Client: How does a nanobody grip a surface where small hydrophobic side chains lie among charged ones of both signs? That is the problem posed by this site, a helix and neighboring strands on an Mth938-like domain-containing protein from Pseudomonadota.

The target is: MGMQITQHKPDTPFVIRGYDERSVRLPERELTASFILSAEQLIEDWPPRQVTDLTLDSLAPVFERQPEVVILATGARAIFPRAQLRAEFGSRGIGLEVMAIGAACRTFNVLVSEGRRAVIAVLFP

The starting nanobody is: QVQLQESGGGLVQAGGSLRLSCAASGNIDDIFITGWYRQAPGKERELVASIIQIGLARYADSVKGRFTISRDNAKNTVYLQMNSLKPEDTAVYYCAAGDDGLGGSLSLSEEGVKYWGQGTQVTVSS

The two are predicted to dock like this:
């Protein structure tokens, strides 16, 4: 297991501070590898690098958060997971939204500010 | 640049309904929040409703329960369904769009608006 888990402060109003095609900035660090983030927790060095790498096993940390909605950021444009994986979100009552990195970051920050249980999962090559 | 094209305004009797449409074209990656403002004669422009891509919306208190904002992402179009219309809803309705950046707000202030539509008149008769 190469993943790193960091507990996030629960009252941080802006979780994501910046982004580009290769990175996402948080208040005290810059992330350049795939990661999973909620208002409370950061999981770094998440193994998938592209949508086709996603499996039920690789998504387990996402599902463990029991989020209302997952924002999957797939790079420059939205790339949807295969139907079998999309169905796994539905069977768990979890909304899945797939979008480019910029929209994903902005959407995540809105959801957190509204007190919603959201997870953003960002894929970097 | 983004162009916003409104349609659906008109004259309706009190208690009636109208649906406004706002179709966005151009570089739509420039915008994140889309909403509706309205301005009655002699009054300041006010935000009526706003929405983001995932369908999360916010409403002015004066329209809650009567108006519904929605979007069709395939058409880049935002709708305002206006039910139980009152004479005080009479105004020019403007589609407005902006990018709040990473601020996490659903409220679209006039200062945050990057693009305005031309406006469509809604008139509610007694």
């Amino acid at each position: 297991m190469g993943m790193q888990i960091t507990q996030h402060k629960p009252d941080t109003p802006f979780v994501i501070r910046g982004y580009d095609e290769r990175s996402v900035r948080l208040p005290e660090r810059e992330l350049t590898a795939s990661f999973i983030l909620s208002a409370e927790q950061l999981i770094e060095d998440w193994p998938p690098r592209q949508v086709t790498d996603l499996t039920l096993d690789s998504l387990a940390p996402v599902f463990e958060r029991q989020p209302e909605v997952v924002i999957l950021a797939t790079g420059a444009r939205a790339i949807f997971p295969r139907a079998q994986l999309r169905a796994e979100f539905g069977s768990r009552g979890i909304g899945l939204e797939v979008m480019a990195i910029g929209a994903a970051c902005r959407t995540f920050n809105v959801l957190v500010s509204e007190g919603r249980r959201a997870v953003i999962a960002v894929l970097f090559p | 640049q983004v162009q916003l094209q409104e349609s659906g305004g008109g004259l309706v009797q009190a208690g009636g309904s109208l649906r406004l449409s706002c179709a966005a074209s151009g570089n739509i990656d420039d915008i994140f929040i889309t909403g509706w403002y309205r301005q009655a004669p002699g009054k300041e422009r006010e935000l009526v409703a706003s929405i983001i891509q995932i369908g999360l919306a916010r409403y002015a208190d004066s329209v809650k329960g009567r108006f519904t904002i929605s979007r069709d992402n395939a058409k880049n179009t935002v709708y305002l369904q206006m039910n139980s219309l009152k004479p005080e809803d009479t105004a020019v309705y403007y589609c407005a769009a902006g990018d709040d950046g990473l601020g996490g707000s659903l409220s679209l202030s006039e200062e945050g608006v990057k693009y305005w539509g031309q406006g469509t008149q809604v008139t509610v008769s007694s």

Consultant: It has to cover nonpolar surface without stranding charges away from water. Every structure and outcome here is a computer model's prediction, with nothing measured. Numbering runs sequentially along each chain, without an antibody scheme. Each candidate is made from, and compared with, the best design so far, the parent sequence.

Client: What happens with F32->A/L102->A/S105->T, in CDR1 and CDR3?

Consultant: By the model, it is far less likely to bind, so the parent sequence stays. Originally, binder F32 rests against target R106, T107 and V110. Binder L102 nestles between target strand-side residues I16 to Y19 and helix residues C105 and R106, with a backbone hydrogen bond to N109, while binder S105 only grazes target V110. The candidate cannot be placed reliably. Losing two large hydrophobic side chains is a plausible cause, though the substitutions are not separated.

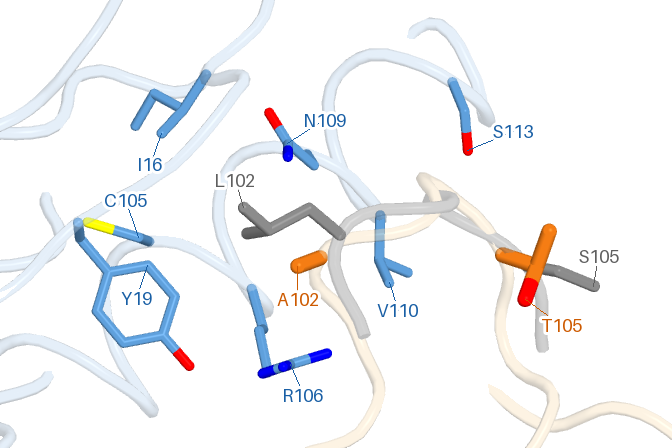
L102->A/S105->T near target I16, Y19, C105, R106, N109, V110 and S113, with old side chains gray, new ones orange and target residues blue. Dashes in these pictures mark polar contacts in a single prediction; the description keeps to bonds found in a majority of the models.

Client: And the charge reversal K114->D, in CDR3?

Consultant: The model finds it about as likely to bind, and it is not kept. Neither lysine nor aspartate makes a lasting contact with the target, which may be why the charge matters little.

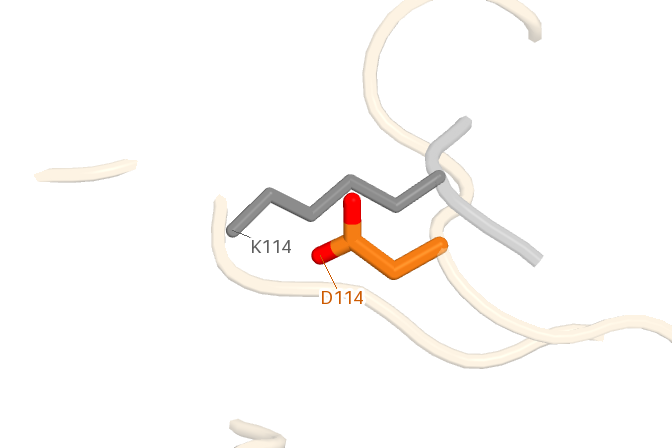
K114->D, with no target residue near enough to draw.

Client: What about S105->P, also in CDR3?

Consultant: Predicted binding becomes far less likely, so serine stays. The serine brushes target V110 and the proline brushes target S113, a difference too small to explain the loss. Proline restricts the backbone and removes an amide hydrogen, so it may distort the loop that presents binder L102 and G104.

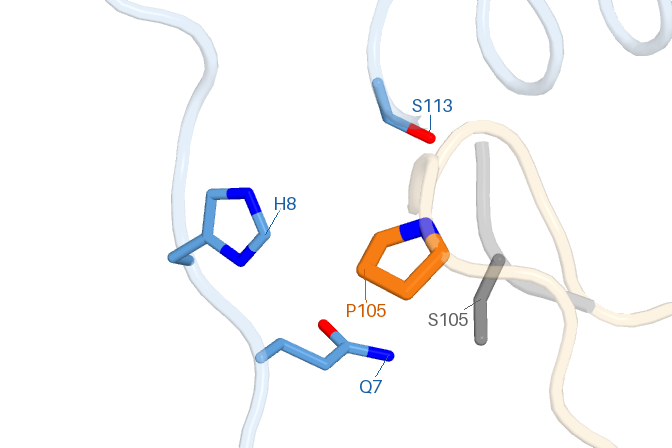
S105->P near target Q7, H8 and S113, with the old binder laid onto the new pose.

Client: How does L106->R fare, one position along?

Consultant: It leaves the modelled likelihood of binding about level and is not adopted. The leucine lies against target V110. The arginine instead forms a salt bridge with target E114, but sits near the positive target R116, and binder R58 loses its own bridge to E114. The gains and costs may simply cancel.

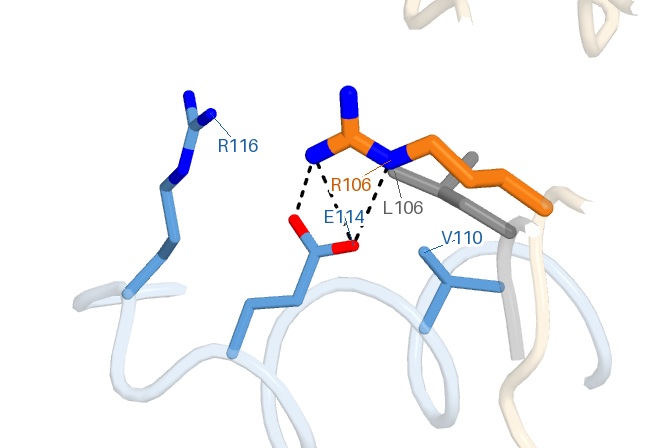
L106->R with target V110, E114 and R116.

Client: What does S109->P do, further along CDR3?

Consultant: Binding is about equally likely by the model, and the parent sequence stands. Neither residue holds a contact with the target. This part of the loop apparently accommodates proline much better than binder position 105 does.

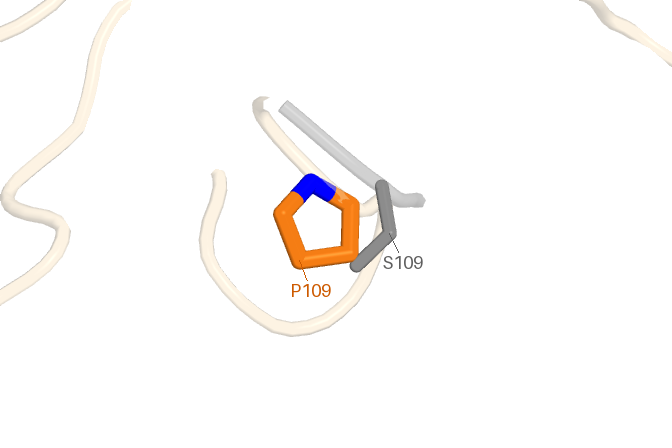
S109->P, with no target residue in drawing range.

Client: And R58->Y, in CDR2?

Consultant: This candidate is more likely to bind, by the model, and becomes the parent sequence. The arginine's salt bridge to target E114 disappears, and the tyrosine makes no persistent contact, but binder L56 now settles against target L111. An exposed salt bridge often yields little, because both charges must shed water to form it. I infer that CDR2 sits more favorably with the new hydrophobic contact.

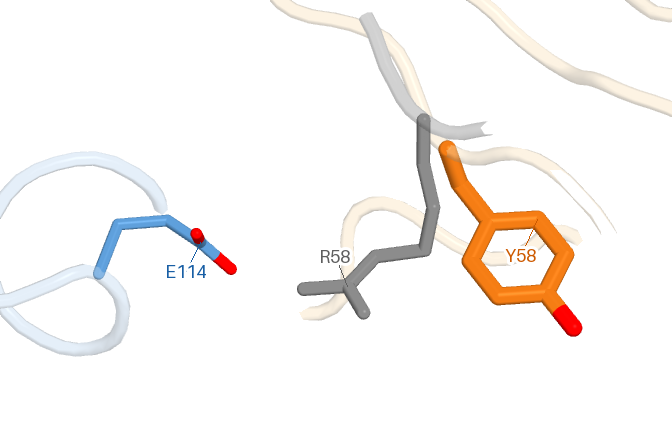
R58->Y with target E114.

Client: With Y58 in place, what comes of S107->E in CDR3?

Consultant: The predicted chance of binding hardly moves, so serine is retained. Neither it nor the glutamate engages the target consistently, leaving the added charge without an evident partner.

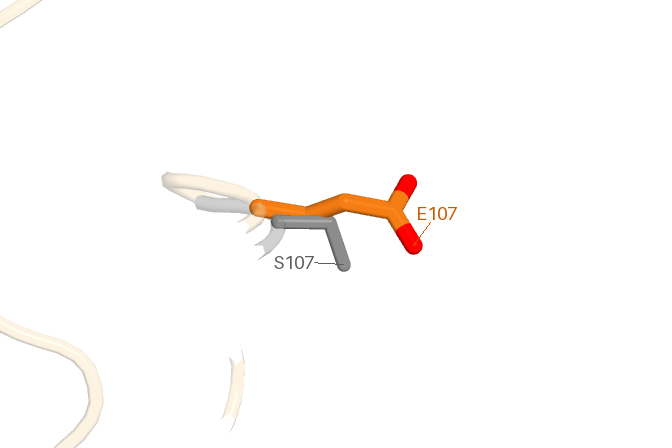
S107->E, with no target residue close enough to show.

Client: What about K114->D on this parent sequence?

Consultant: Again the model rates it about as likely to bind, and lysine remains. The position still has no stable contact with either residue, so the tyrosine in CDR2 does not seem to alter its role.

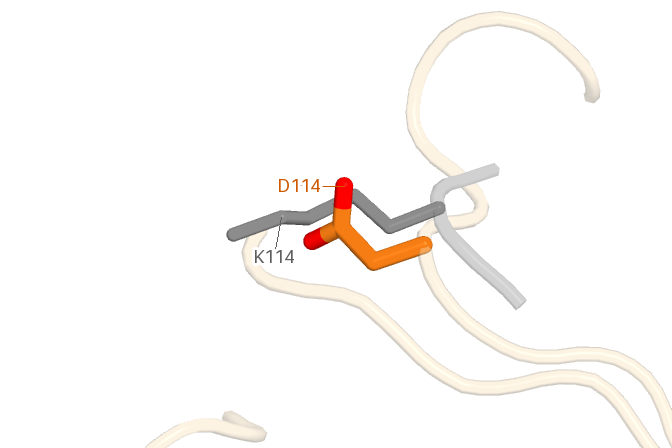
K114->D, with no target residue within drawing distance.

Client: And I52->Y, in CDR2?

Consultant: It comes out neither more nor less likely to bind in the model, and is not carried forward. Both side chains lean on target V110, but their neighbors rearrange. Binder F32 trades target T107 and V110 for G102 and A103, binder L56 gains target V110, and binder L102 loses target I16. The larger ring seems to redistribute the packing without improving it.

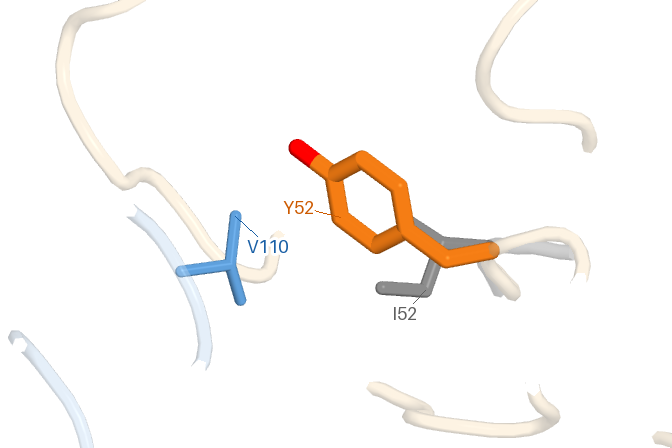
I52->Y with target V110.

Client: How about L56->I/D99->S/G104->V, across CDR2 and CDR3?

Consultant: The model makes that far less likely to bind, and the parent sequence is unchanged. Isoleucine keeps the leucine's contact with target L111. Binder D99 lies against target R106 and forms a salt bridge with it, whereas serine scarcely reaches it. Binder G104 has a backbone hydrogen bond to target S113, which valine replaces with packing against target N109 and S113. Either lost polar interaction could matter, and valine may not fit a backbone shape that glycine allows, but no one substitution can be blamed.

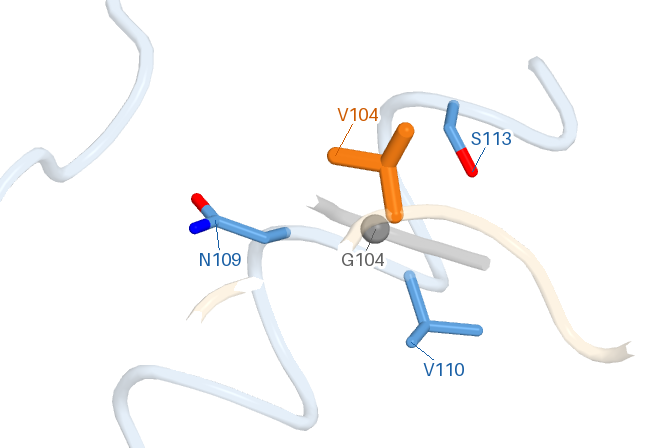
G104->V with target N109, V110 and S113.

Client: What happens with Q53->E/G101->D/G112->K, in the same two loops?

Consultant: Binding is more likely, according to the model, and all three enter the parent sequence. The contacts do not explain why. Binder Q53 skims target V98, M99 and A103, while the glutamate holds no contact. Binder position 101 only grazes target R106 before and after, and binder position 112 stays unengaged. An aspartate near that arginine might add some attraction, and replacing glycines might steady CDR3, but these are guesses about a joint result.

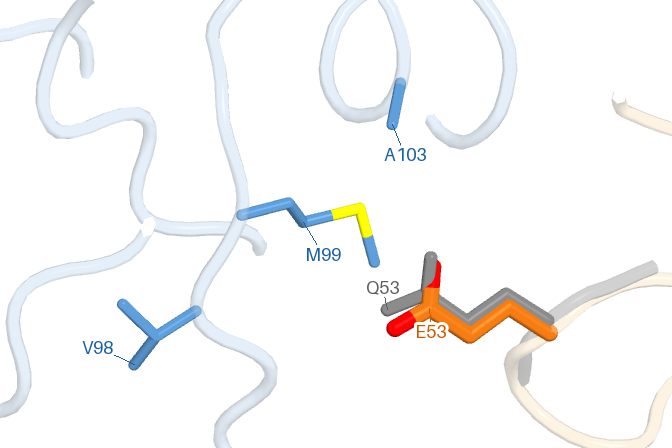
Q53->E with target V98, M99 and A103.

Client: From there, what of F32->E/I54->N/L102->D, one in each CDR?

Consultant: It is far less likely to bind by the model, and is set aside. In the parent sequence, binder F32 covers the target helix, binder I54 meets target E97, T107 and L111, and binder L102 fills the space between helix and strand. With the substitutions, no dependable bound arrangement emerges. Polar and charged groups are costly to bury, which probably makes them poor replacements for this set of hydrophobic residues.

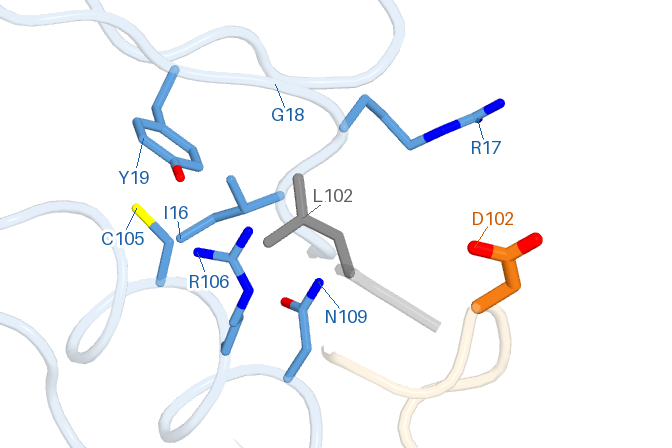
L102->D near target I16 to Y19, C105, R106 and N109, with the candidate laid onto the earlier design's pose.

Client: And I54->N/D99->Q/L106->W, in CDR2 and CDR3?

Consultant: The prediction is that it is far less likely to bind, so none of these is kept. Beforehand, binder I54 has the contacts just described, binder D99 pairs with target R106, and binder L106 now lies against both target V110 and E114. Afterward the model cannot settle on a pose. Lost hydrophobic contact, lost charge and tryptophan's bulk are all possible causes.

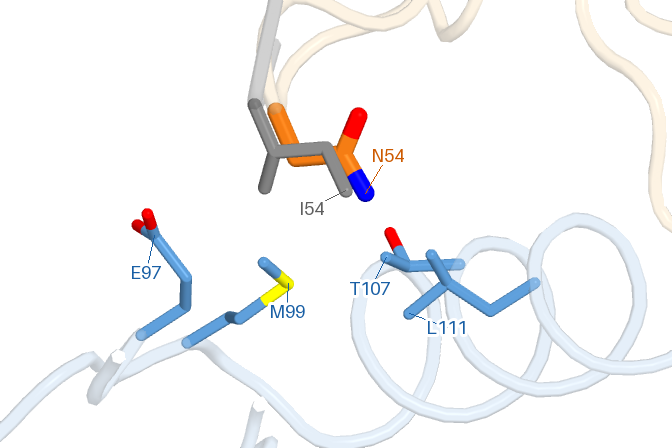
I54->N near target E97, M99, T107 and L111, with the candidate laid onto the earlier design's pose.

Client: What does F32->G do by itself?

Consultant: That alone leaves the nanobody far less likely to bind in the model, so phenylalanine stays. Its ring spans target R106, T107 and V110, while glycine makes only a glancing contact with R106. This suggests that covering the helix here matters, although glycine could also loosen CDR1.

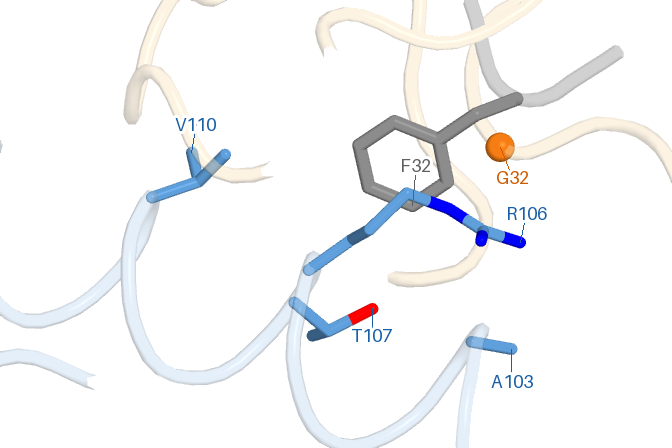
F32->G with target A103, R106, T107 and V110.

Client: And I54->D alone?

Consultant: Modelled binding is far less likely, and isoleucine is retained. Aspartate still lies against target E97 and T107 but loses L111, and it brings a negative charge close to that of E97. Binder L56 gains a contact with target E114, evidently without compensating. Charge repulsion and lost hydrophobic packing probably both contribute.

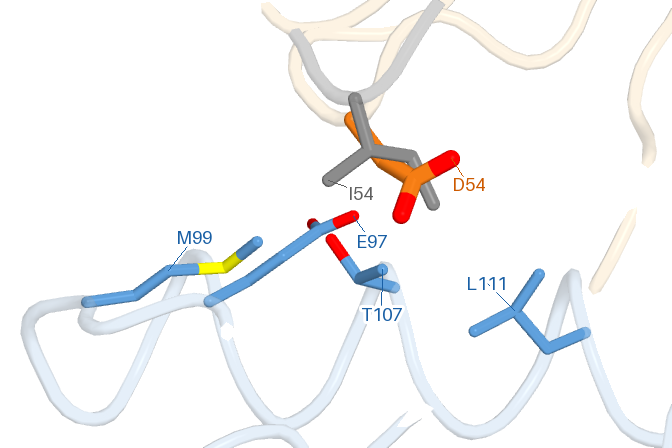
I54->D with target E97, M99, T107 and L111.

Client: How does L102->I/S105->T/L106->K fare, all in CDR3?

Consultant: By the model, it is far less likely to bind, and the parent sequence holds. Isoleucine keeps most of binder L102's contacts, including the backbone hydrogen bond, but loses target C105. Threonine, like serine, only brushes target V110. Lysine gives up the leucine's contact with V110 and forms a salt bridge with target E114. Meanwhile binder D100 gains a bridge to target R106, and binder D99 no longer packs closely against that arginine. The new bridges may be poor compensation for a looser fit, but the individual effects are unresolved.

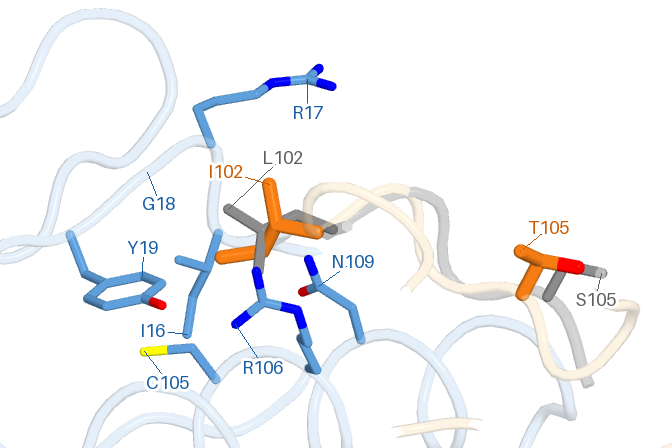
L102->I/S105->T with target I16 to Y19, C105, R106 and N109.

Client: Which design is best overall?

Consultant: The one carrying Q53->E/R58->Y/G101->D/G112->K. The model finds it far more likely to bind than the starting nanobody and is confident of its interface.

Its sequence is: QVQLQESGGGLVQAGGSLRLSCAASGNIDDIFITGWYRQAPGKERELVASIIEIGLAYYADSVKGRFTISRDNAKNTVYLQMNSLKPEDTAVYYCAAGDDDLGGSLSLSEEKVKYWGQGTQVTVSS

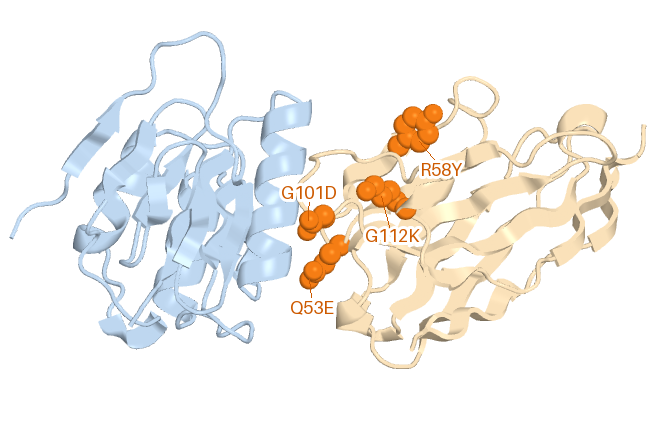
The whole final complex, with the target pale blue, the binder pale orange and side chains that differ from the start as orange spheres.

Client: So what does this target want from a binder?

Consultant: The predictions favor hydrophobic cover along the target helix. That means an aromatic ring at binder 32 over target R106, T107 and V110, an aliphatic side chain at binder 54 against target T107 and L111, and binder L56 beside that same L111. Binder L102 sits between helix and strand, though its importance is inferred only from combined substitutions. The same caution applies to the polar contacts, binder D99 with target R106 and the backbone of binder G104 with target S113.

Binder I52 and L106 flank target V110 and tolerate tyrosine and arginine respectively, without gain. The predictions also favor binder Y58 over arginine, and E53, D101 and K112 as a group, although none makes a substantial direct contact. They are indifferent to the substitutions tried at binder 107, 109 and 114. They argue against removing the ring at binder 32, placing an acid at binder 54 beside target E97, or putting proline at binder 105, and they show no benefit from trading hydrophobic packing for a salt bridge to target E114.